# Shaping a Minibinder for an AraC Effector-Binding Domain

The surface covered by this minibinder is a largely nonpolar helix face, together with neighboring strands and loops and a rim of charged residues. It belongs to an AraC effector-binding domain-containing protein from Dyadobacter.

Target sequence: MQLKTIAPIHVFSFETVTTLRDLSRFVRVVVRQLYKDAIQNDLEITGPVYWVYKGADGNPDTPFTLTIALPVSQTEETITNSDFKLQTLPAFRCMSCIHEGEWSKLGDTYGGIISEILVKEPAMNGENREIYINMDFDHPERNITEVQIGLI

Starting binder, 69 residues: MMIISEEAFLKILLVLKEKGYLSGYTEEELEEYAEEYIEENEGYFSPKAFVEAIAKRFDDPEIRRVYLR

Co-folded model of the target and the binder:
């Protein structure tokens, strides 16, 4: 567990309103298209993809904002031939933990971070982020995901 | 994917109890609530809303004041 403040990050991003139940629609497909469109627009990719959750209330059918974001170097270039948008994710104070292995067990990592927040840092901001450091669909036991729960 | 197990949920409730919250409730009553939540939400959760649901279920304004301000 680690308390962090993440500096602002420039990203090329997909943003939508969805539900927790429907997240599987975006898995694999969006990230592939983000990479393709970033390369076609000569964007310099600088890090692993982020999944950003804003406003989820735990009910599997309640709408919330999902952003899937690929870090890129800052640019003034106009994006053509893509529906994805450039934006800057703001500075982000959070409690962080590295999750090793299958994504089906991410809930255990979230639970561990919540327990640490309850001990140390009481105020959450309602945003959480997942950074997919290693995203191998064929060998899920080898995956590495950073989980970040946002703090005020 | 934010799906929590009943076991992980109960651990969180016991942390709150150890800190002096939920003192009027037995571990068995906390287990019953964890089961109820999992049944209602299919294990889905979101971190802040999860703690808020606990504070609401047990009518504990101190949890809200300390952790959800």
């Amino acid at each position: 567990m680690q308390l962090k403040t993440i500096a602002p990050i420039h990203v090329f991003s997909f943003e939508t309103v969805t539900t927790l139940r429907d997240l599987s629609r975006f898995v694999r497909v969006v990230v592939r298209q983000l990479y393709k469109d970033a390369i076609q627009n000569d964007l310099e990719i600088t890090g692993p993809v982020y999944w950003v959750y804003k406003g989820a209330d735990g009910n599997p059918d309640t709408p919330f904002t999902l952003t899937i974001a690929l870090p890129v170097s800052q640019t003034e270039e106009t994006i053509t031939n893509s529906d994805f948008k450039l934006q800057t994710l703001p500075a982000f104070r959070c409690m962080s933990c590295i999750h090793e292995g299958e994504w089906s067990k991410l809930g255990d990592t979230y639970g561990g971070i919540i327990s640490e927040i309850l001990v140390k840092e009481p105020a959450m901001n309602g945003e959480n982020r997942e950074i997919y450091i290693n995203m191998d669909f064929d060998h899920p036991e080898r995956n590495i995901t950073e989980v970040q729960i946002g703090l005020i | 994917m934010m799906i929590i197990s009943e076991e992980a949920f109960l651990k969180i409730l016991l942390v709150l109890k150890e800190k002096g919250y939920l003192s009027g409730y037995t571990e068995e009553e906390l287990e019953e609530y964890a089961e109820e939540y999992i049944e209602e939400n299919e294990g889905y959760f979101s971190p802040k809303a999860f703690v808020e649901a606990i504070a609401k279920r047990f009518d504990d304004p101190e949890i809200r004041r300390v952790y959800l301000r």

All structures and binding changes here are computed by a model, not measured. Each mutant is built from, and compared with, the best design so far, called the parent. Substitutions are always in the binder.

## 1. L16V

Leu16, in helix 1, rests against target Leu118. With valine in its place, computed binding goes down, and the parent stays. Val16 still reaches Leu118, but its shorter, β-branched side chain may fit less snugly or suit the helix less well.

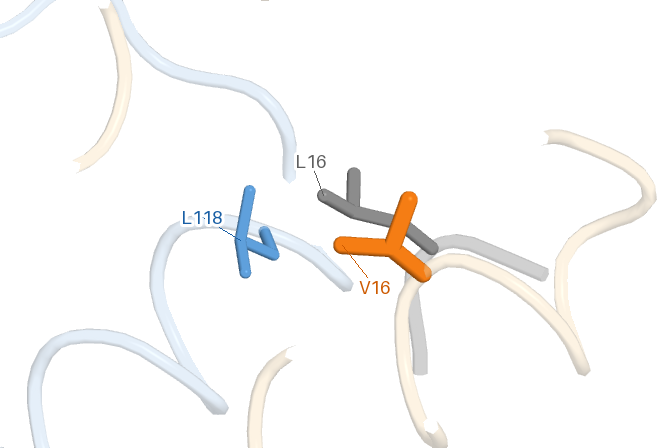
L16V beside target Leu118, with the old side chain gray, the new one orange and the target blue. Only one of the repeated predictions is pictured each time, with dashes for its possible hydrogen bonds; a bond that most other predictions lack is treated as absent in the text.

## 2. S5N/F50W

Loop residue Ser5 grazes target Asp108, as Phe50 in helix 3 does target Ile114. The pair is predicted to impair binding severely and is dropped. Asn5 hydrogen-bonds to Asp108 and Trp50 meets Ile114, but binder Phe45 loses target Gly107 and Ile114. The bulky indole may displace existing packing, although its effect is not isolated.

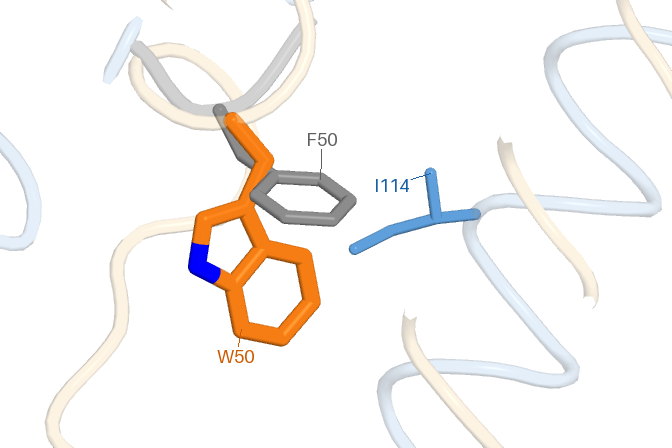
F50W beside target Ile114.

## 3. V51W/L68F

Val51, in helix 3, contacts target Leu118 and Met124, while loop residue Leu68 brushes target Pro122. Computed binding falls sharply, so neither substitution is kept. Trp51 retains only Leu118, Phe68 finds no lasting partner, and binder Tyr67 loses its hold on target Leu118 and Pro122. Crowding by tryptophan is a plausible cause.

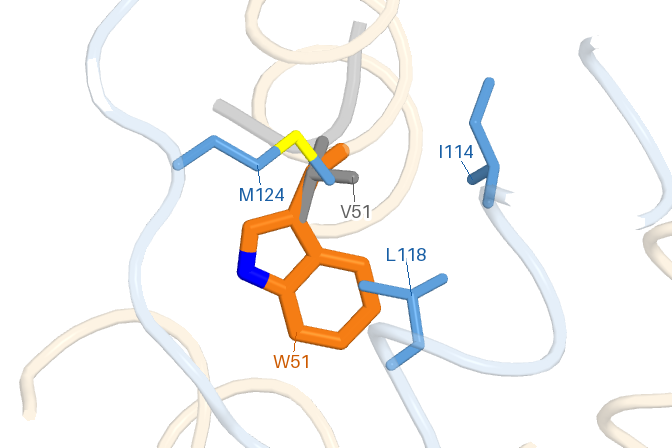
V51W among target Ile114, Leu118 and Met124.

## 4. M2L

Met2, in the N-terminal loop, lies against target Tyr53 and Tyr110. Leucine is predicted to stabilize the complex, and this mutant becomes the parent. Leu2 keeps both tyrosines and adds target Leu20, suggesting that a branched side chain fills this hydrophobic patch better.

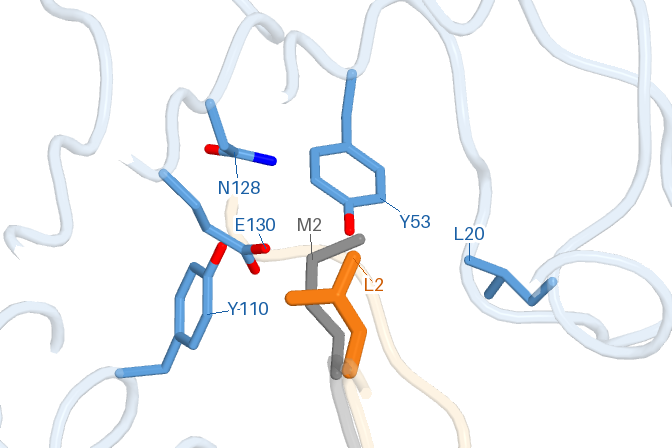
M2L with target Leu20, Tyr53 and Tyr110.

## 5. Y44N/K48W/A49H

Loop residue Tyr44 touches target Leu20, Arg21 and Pro60. In helix 3, Lys48 meets target Met124 and Gly126, and Ala49 meets target Asp57. By the model, the mutant is far less likely to bind, and it is discarded. It cannot be placed reliably on the target, so its contacts are unknown. Lost aromatic packing and added bulk could both contribute.

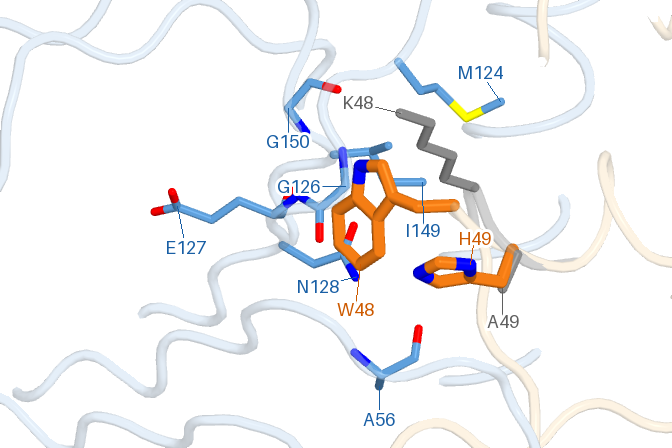
K48W/A49H laid onto the parent's pose, near target Ala56, Met124, Gly126 and Asn128.

## 6. Y44S/A49V

Tyr44 spans target Leu20, Arg21 and Pro60, and Ala49 adjoins target Asp57. These substitutions are predicted to destabilize the complex greatly, and the parent stands. Ser44 touches target Leu20 and the Gly58–Pro60 loop but loses Arg21, while Val49 stays on Asp57. Serine probably cannot replace the ring's broad surface, though valine may also be unfavorable in helix 3.

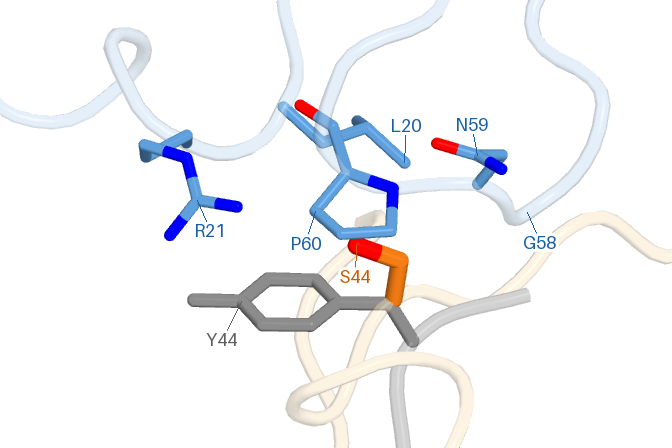
Y44S with target Leu20, Arg21 and Gly58–Pro60.

## 7. S46A/K48Y

Ser46, just before helix 3, hydrogen-bonds to the backbone of target Ala56, and Lys48 lies over target Met124 and Gly126. Computed binding goes up, and both substitutions are carried forward. Ala46 gives up the hydrogen bond but still touches Ala56, and Tyr48 keeps lysine's partners. Elsewhere, binder Tyr21 gains a hydrogen bond to target Glu121. A flat ring at position 48 may cover the target loop better, but either substitution could be responsible.

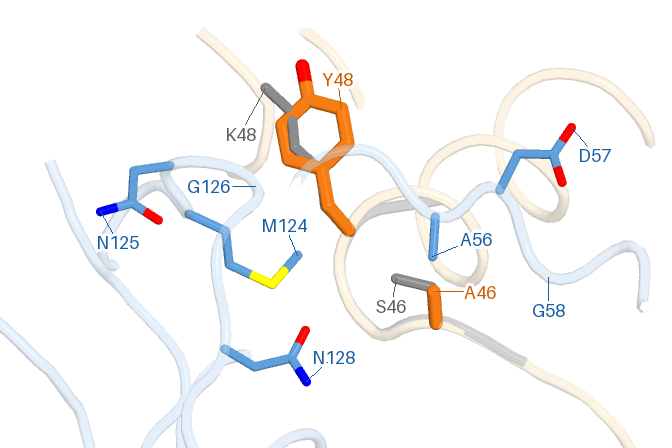
S46A/K48Y with target Ala56, Asp57, Met124 and Gly126.

## 8. L2G/E31R/L68F

Leu2 nestles among target Leu20, Tyr53 and Tyr110. Glu31, in helix 2, has no consistent target partner, and Leu68 skims target Met124. The combination is predicted to impair binding and is set aside. Gly2 loses the patch, Arg31 stays off the interface, and Phe68 settles against Met124. Binder Met1 moves onto the tyrosines, apparently without making up for the missing leucine.

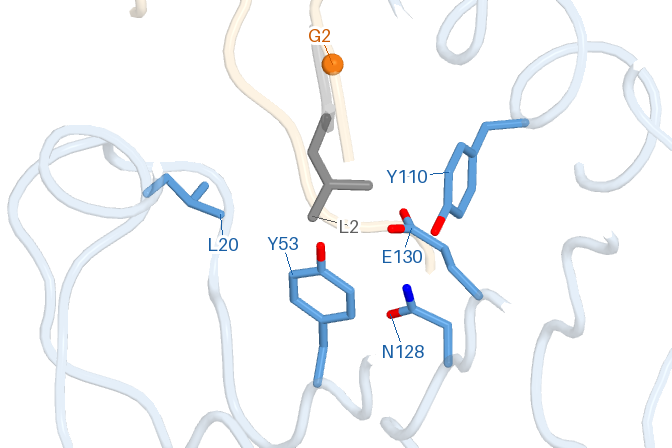
L2G near target Leu20, Tyr53 and Tyr110.

## 9. E35K/Y67F

Glu35, in helix 2, makes no lasting target contact. Tyr67, in helix 4, touches target Ile117, Leu118 and Glu121 and hydrogen-bonds to the backbones of Leu118 and Met124. Computed binding drops, leaving the parent in place. Phe67 preserves the packing and the main-chain bond to Met124 but loses the bond to Leu118. Lys35 gains no partner, and binder Leu2 loses target Leu20 and Tyr53. This mutant alone cannot separate the two substitutions.

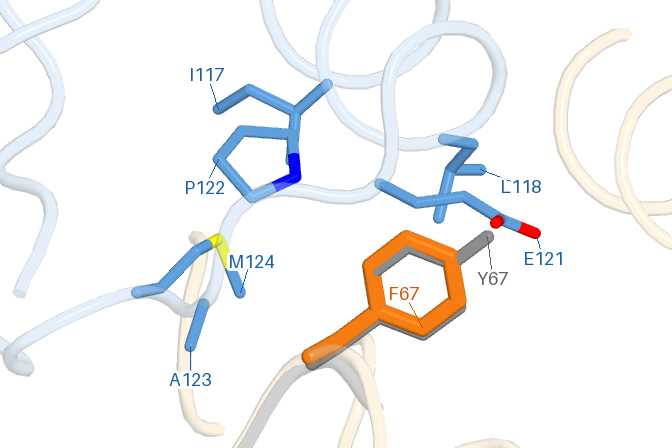
Y67F with target Ile117, Leu118, Glu121 and Met124.

## 10. Y67F

Tyr67, whose hydroxyl bonds to the backbone of target Leu118, now changes alone. Computed binding is essentially unchanged, and the parent keeps tyrosine. Phe67 again holds the packing and main-chain bond, so the hydroxyl seems dispensable. This implicates E35K in the preceding loss, at least alongside Y67F, though no direct contact explains it.

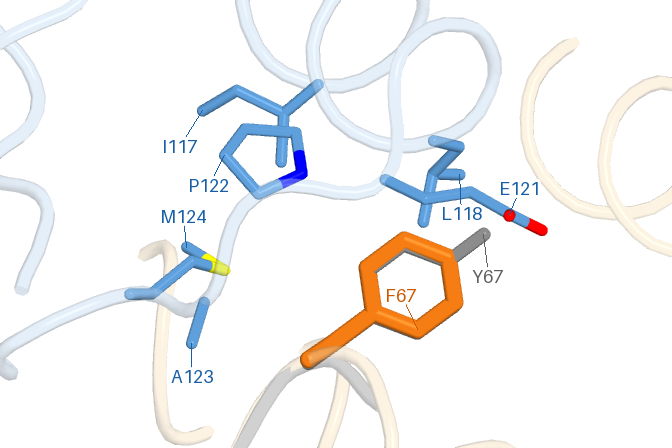
Y67F beside target Ile117, Leu118 and Glu121–Met124.

## 11. A8T/K19R/A49G

In helix 1, Ala8 only just reaches target Asp108, while Lys19 hydrogen-bonds to the backbone of target Val119 and forms a salt bridge with target Glu121. Ala49 touches target Asp57. The mutant is predicted to improve binding and becomes the parent. Thr8 hydrogen-bonds to Asp108, Arg19 maintains lysine's polar links, and Gly49 makes only glancing contact. Binder Val15 and Asn41 pick up target Leu118 and Pro60, respectively. The new hydrogen bond may help, but the credit belongs to the set.

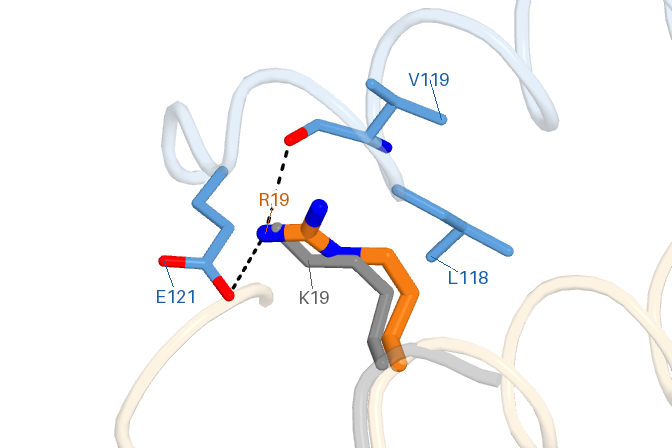
K19R with target Leu118, Val119 and Glu121.

## 12. I3A/S5V/P47I

Loop residues Ile3 and Ser5 lightly touch target Gly107 and Asp108, respectively. Pro47 begins helix 3 in a pocket of target Tyr110, Ile114, Asn128 and Ile149. By the model, binding becomes much less likely, and the mutant is rejected. Ala3 and Val5 lose contact. Ile47 keeps the pocket residues, but the binder shifts and its Leu2 leaves the usual patch for target Trp103. Isoleucine may be too large to sit as proline does.

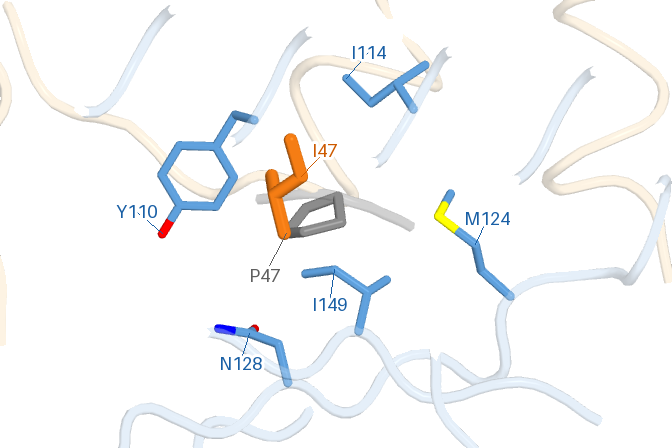
P47I among target Tyr110, Ile114, Asn128 and Ile149.

## 13. R19W

Arg19 bonds to the backbone of target Val119 and pairs with target Glu121. Tryptophan is predicted to destabilize the complex, so arginine stays. Trp19 leans on Val119 but makes neither polar link, suggesting that this site favors a positively charged hydrogen-bond donor.

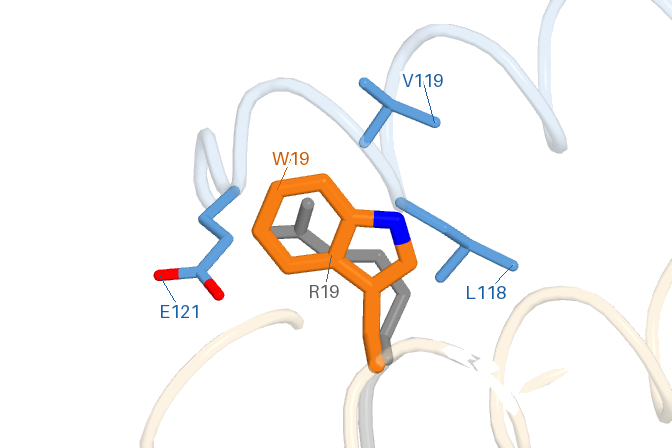
R19W with target Leu118, Val119 and Glu121.

## 14. P47L

Pro47, seated against target Tyr110, Ile114, Asn128 and Ile149, is replaced on its own. Computed binding goes down steeply, and proline is retained. Leu47 gains target Met124 but loses Tyr110 and Asn128. As the isoleucine mutant also suggests, hydrophobicity seems insufficient here: proline's compact ring probably both fits the pocket and steadies the start of the helix.

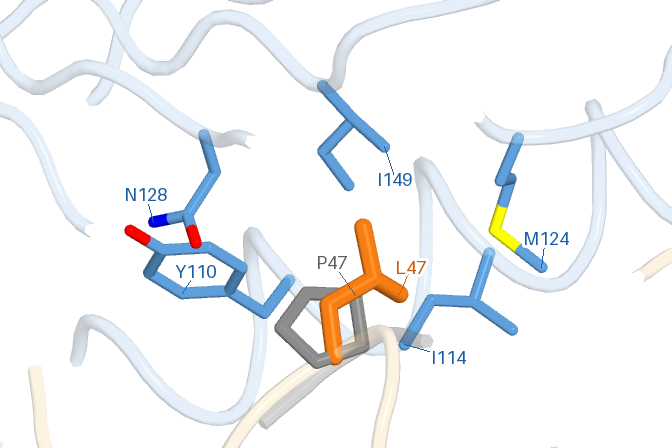
P47L among target Tyr110, Ile114, Met124, Asn128 and Ile149.

## 15. V51I

In this parent, Val51 contacts target Met124. Isoleucine leaves computed binding about level and is not adopted. Ile51 touches the same residue, so the extra carbon appears tolerated but unproductive.

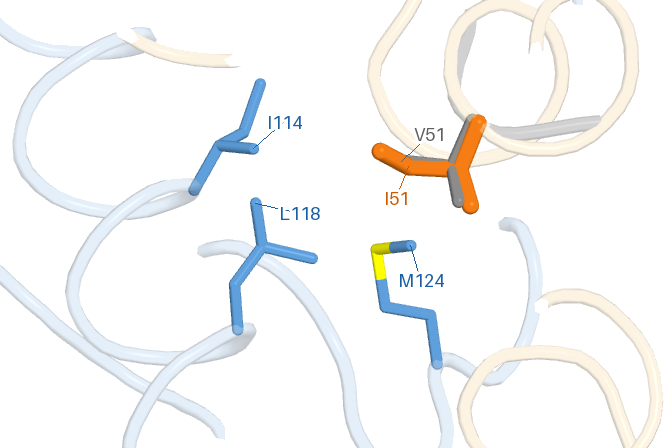
V51I near target Ile114, Leu118 and Met124.

## 16. F9L

Phe9, in helix 1, has no persistent contact with the target. By the model, the mutant is about as likely to bind as the parent, which remains. Leu9 also stays off the interface, which probably explains the neutral result.

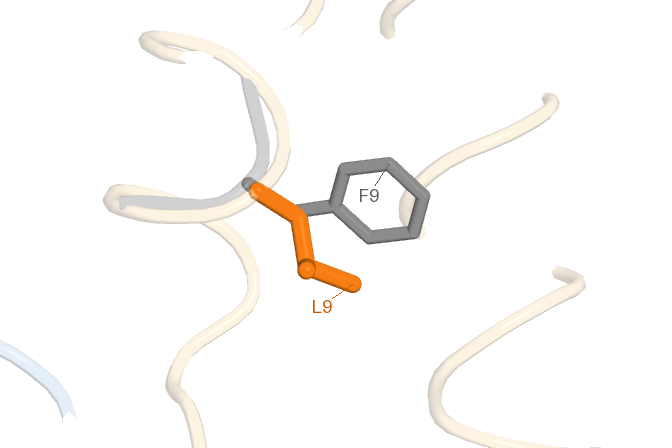
F9L, with no target residue close enough to draw.

## What the target wants from a binder

The best design is mutant 11, which carries M2L/A8T/K19R/S46A/K48Y/A49G. Its interface is modelled with confidence, and its predicted binding is far better than that of the starting binder.

Final sequence: MLIISEETFLKILLVLKERGYLSGYTEEELEEYAEEYIEENEGYFAPYGFVEAIAKRFDDPEIRRVYLR

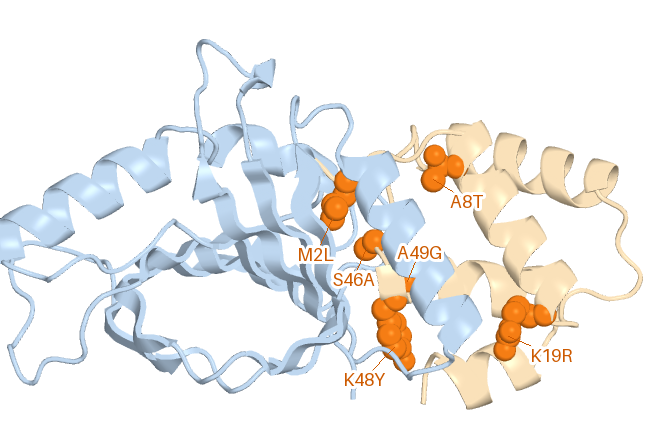
The final complex, with the target pale blue, the binder pale orange and side chains that differ from the start as orange spheres.

The predictions favor a closely fitted nonpolar center. Binder Pro47 belongs in the pocket by target Tyr110 and Ile114, and Leu2 against target Leu20, Tyr53 and Tyr110. Toward target Leu118 and Met124, they favor leucine at binder position 16 and accept valine or isoleucine at 51 and tyrosine or phenylalanine at 67.

At the rim, they favor a positively charged donor at position 19, facing target Val119 and Glu121. Binder Thr8, Tyr44, Tyr48 and small residues at 46 and 49 are also supported, though only by combined substitutions.

The changes to avoid, by the model, are larger aliphatic residues at 47, valine at 16 and tryptophan at 19. With less certainty, the same holds for tryptophan at 50 or 51, lysine at 35, and much smaller side chains at 2 or 44.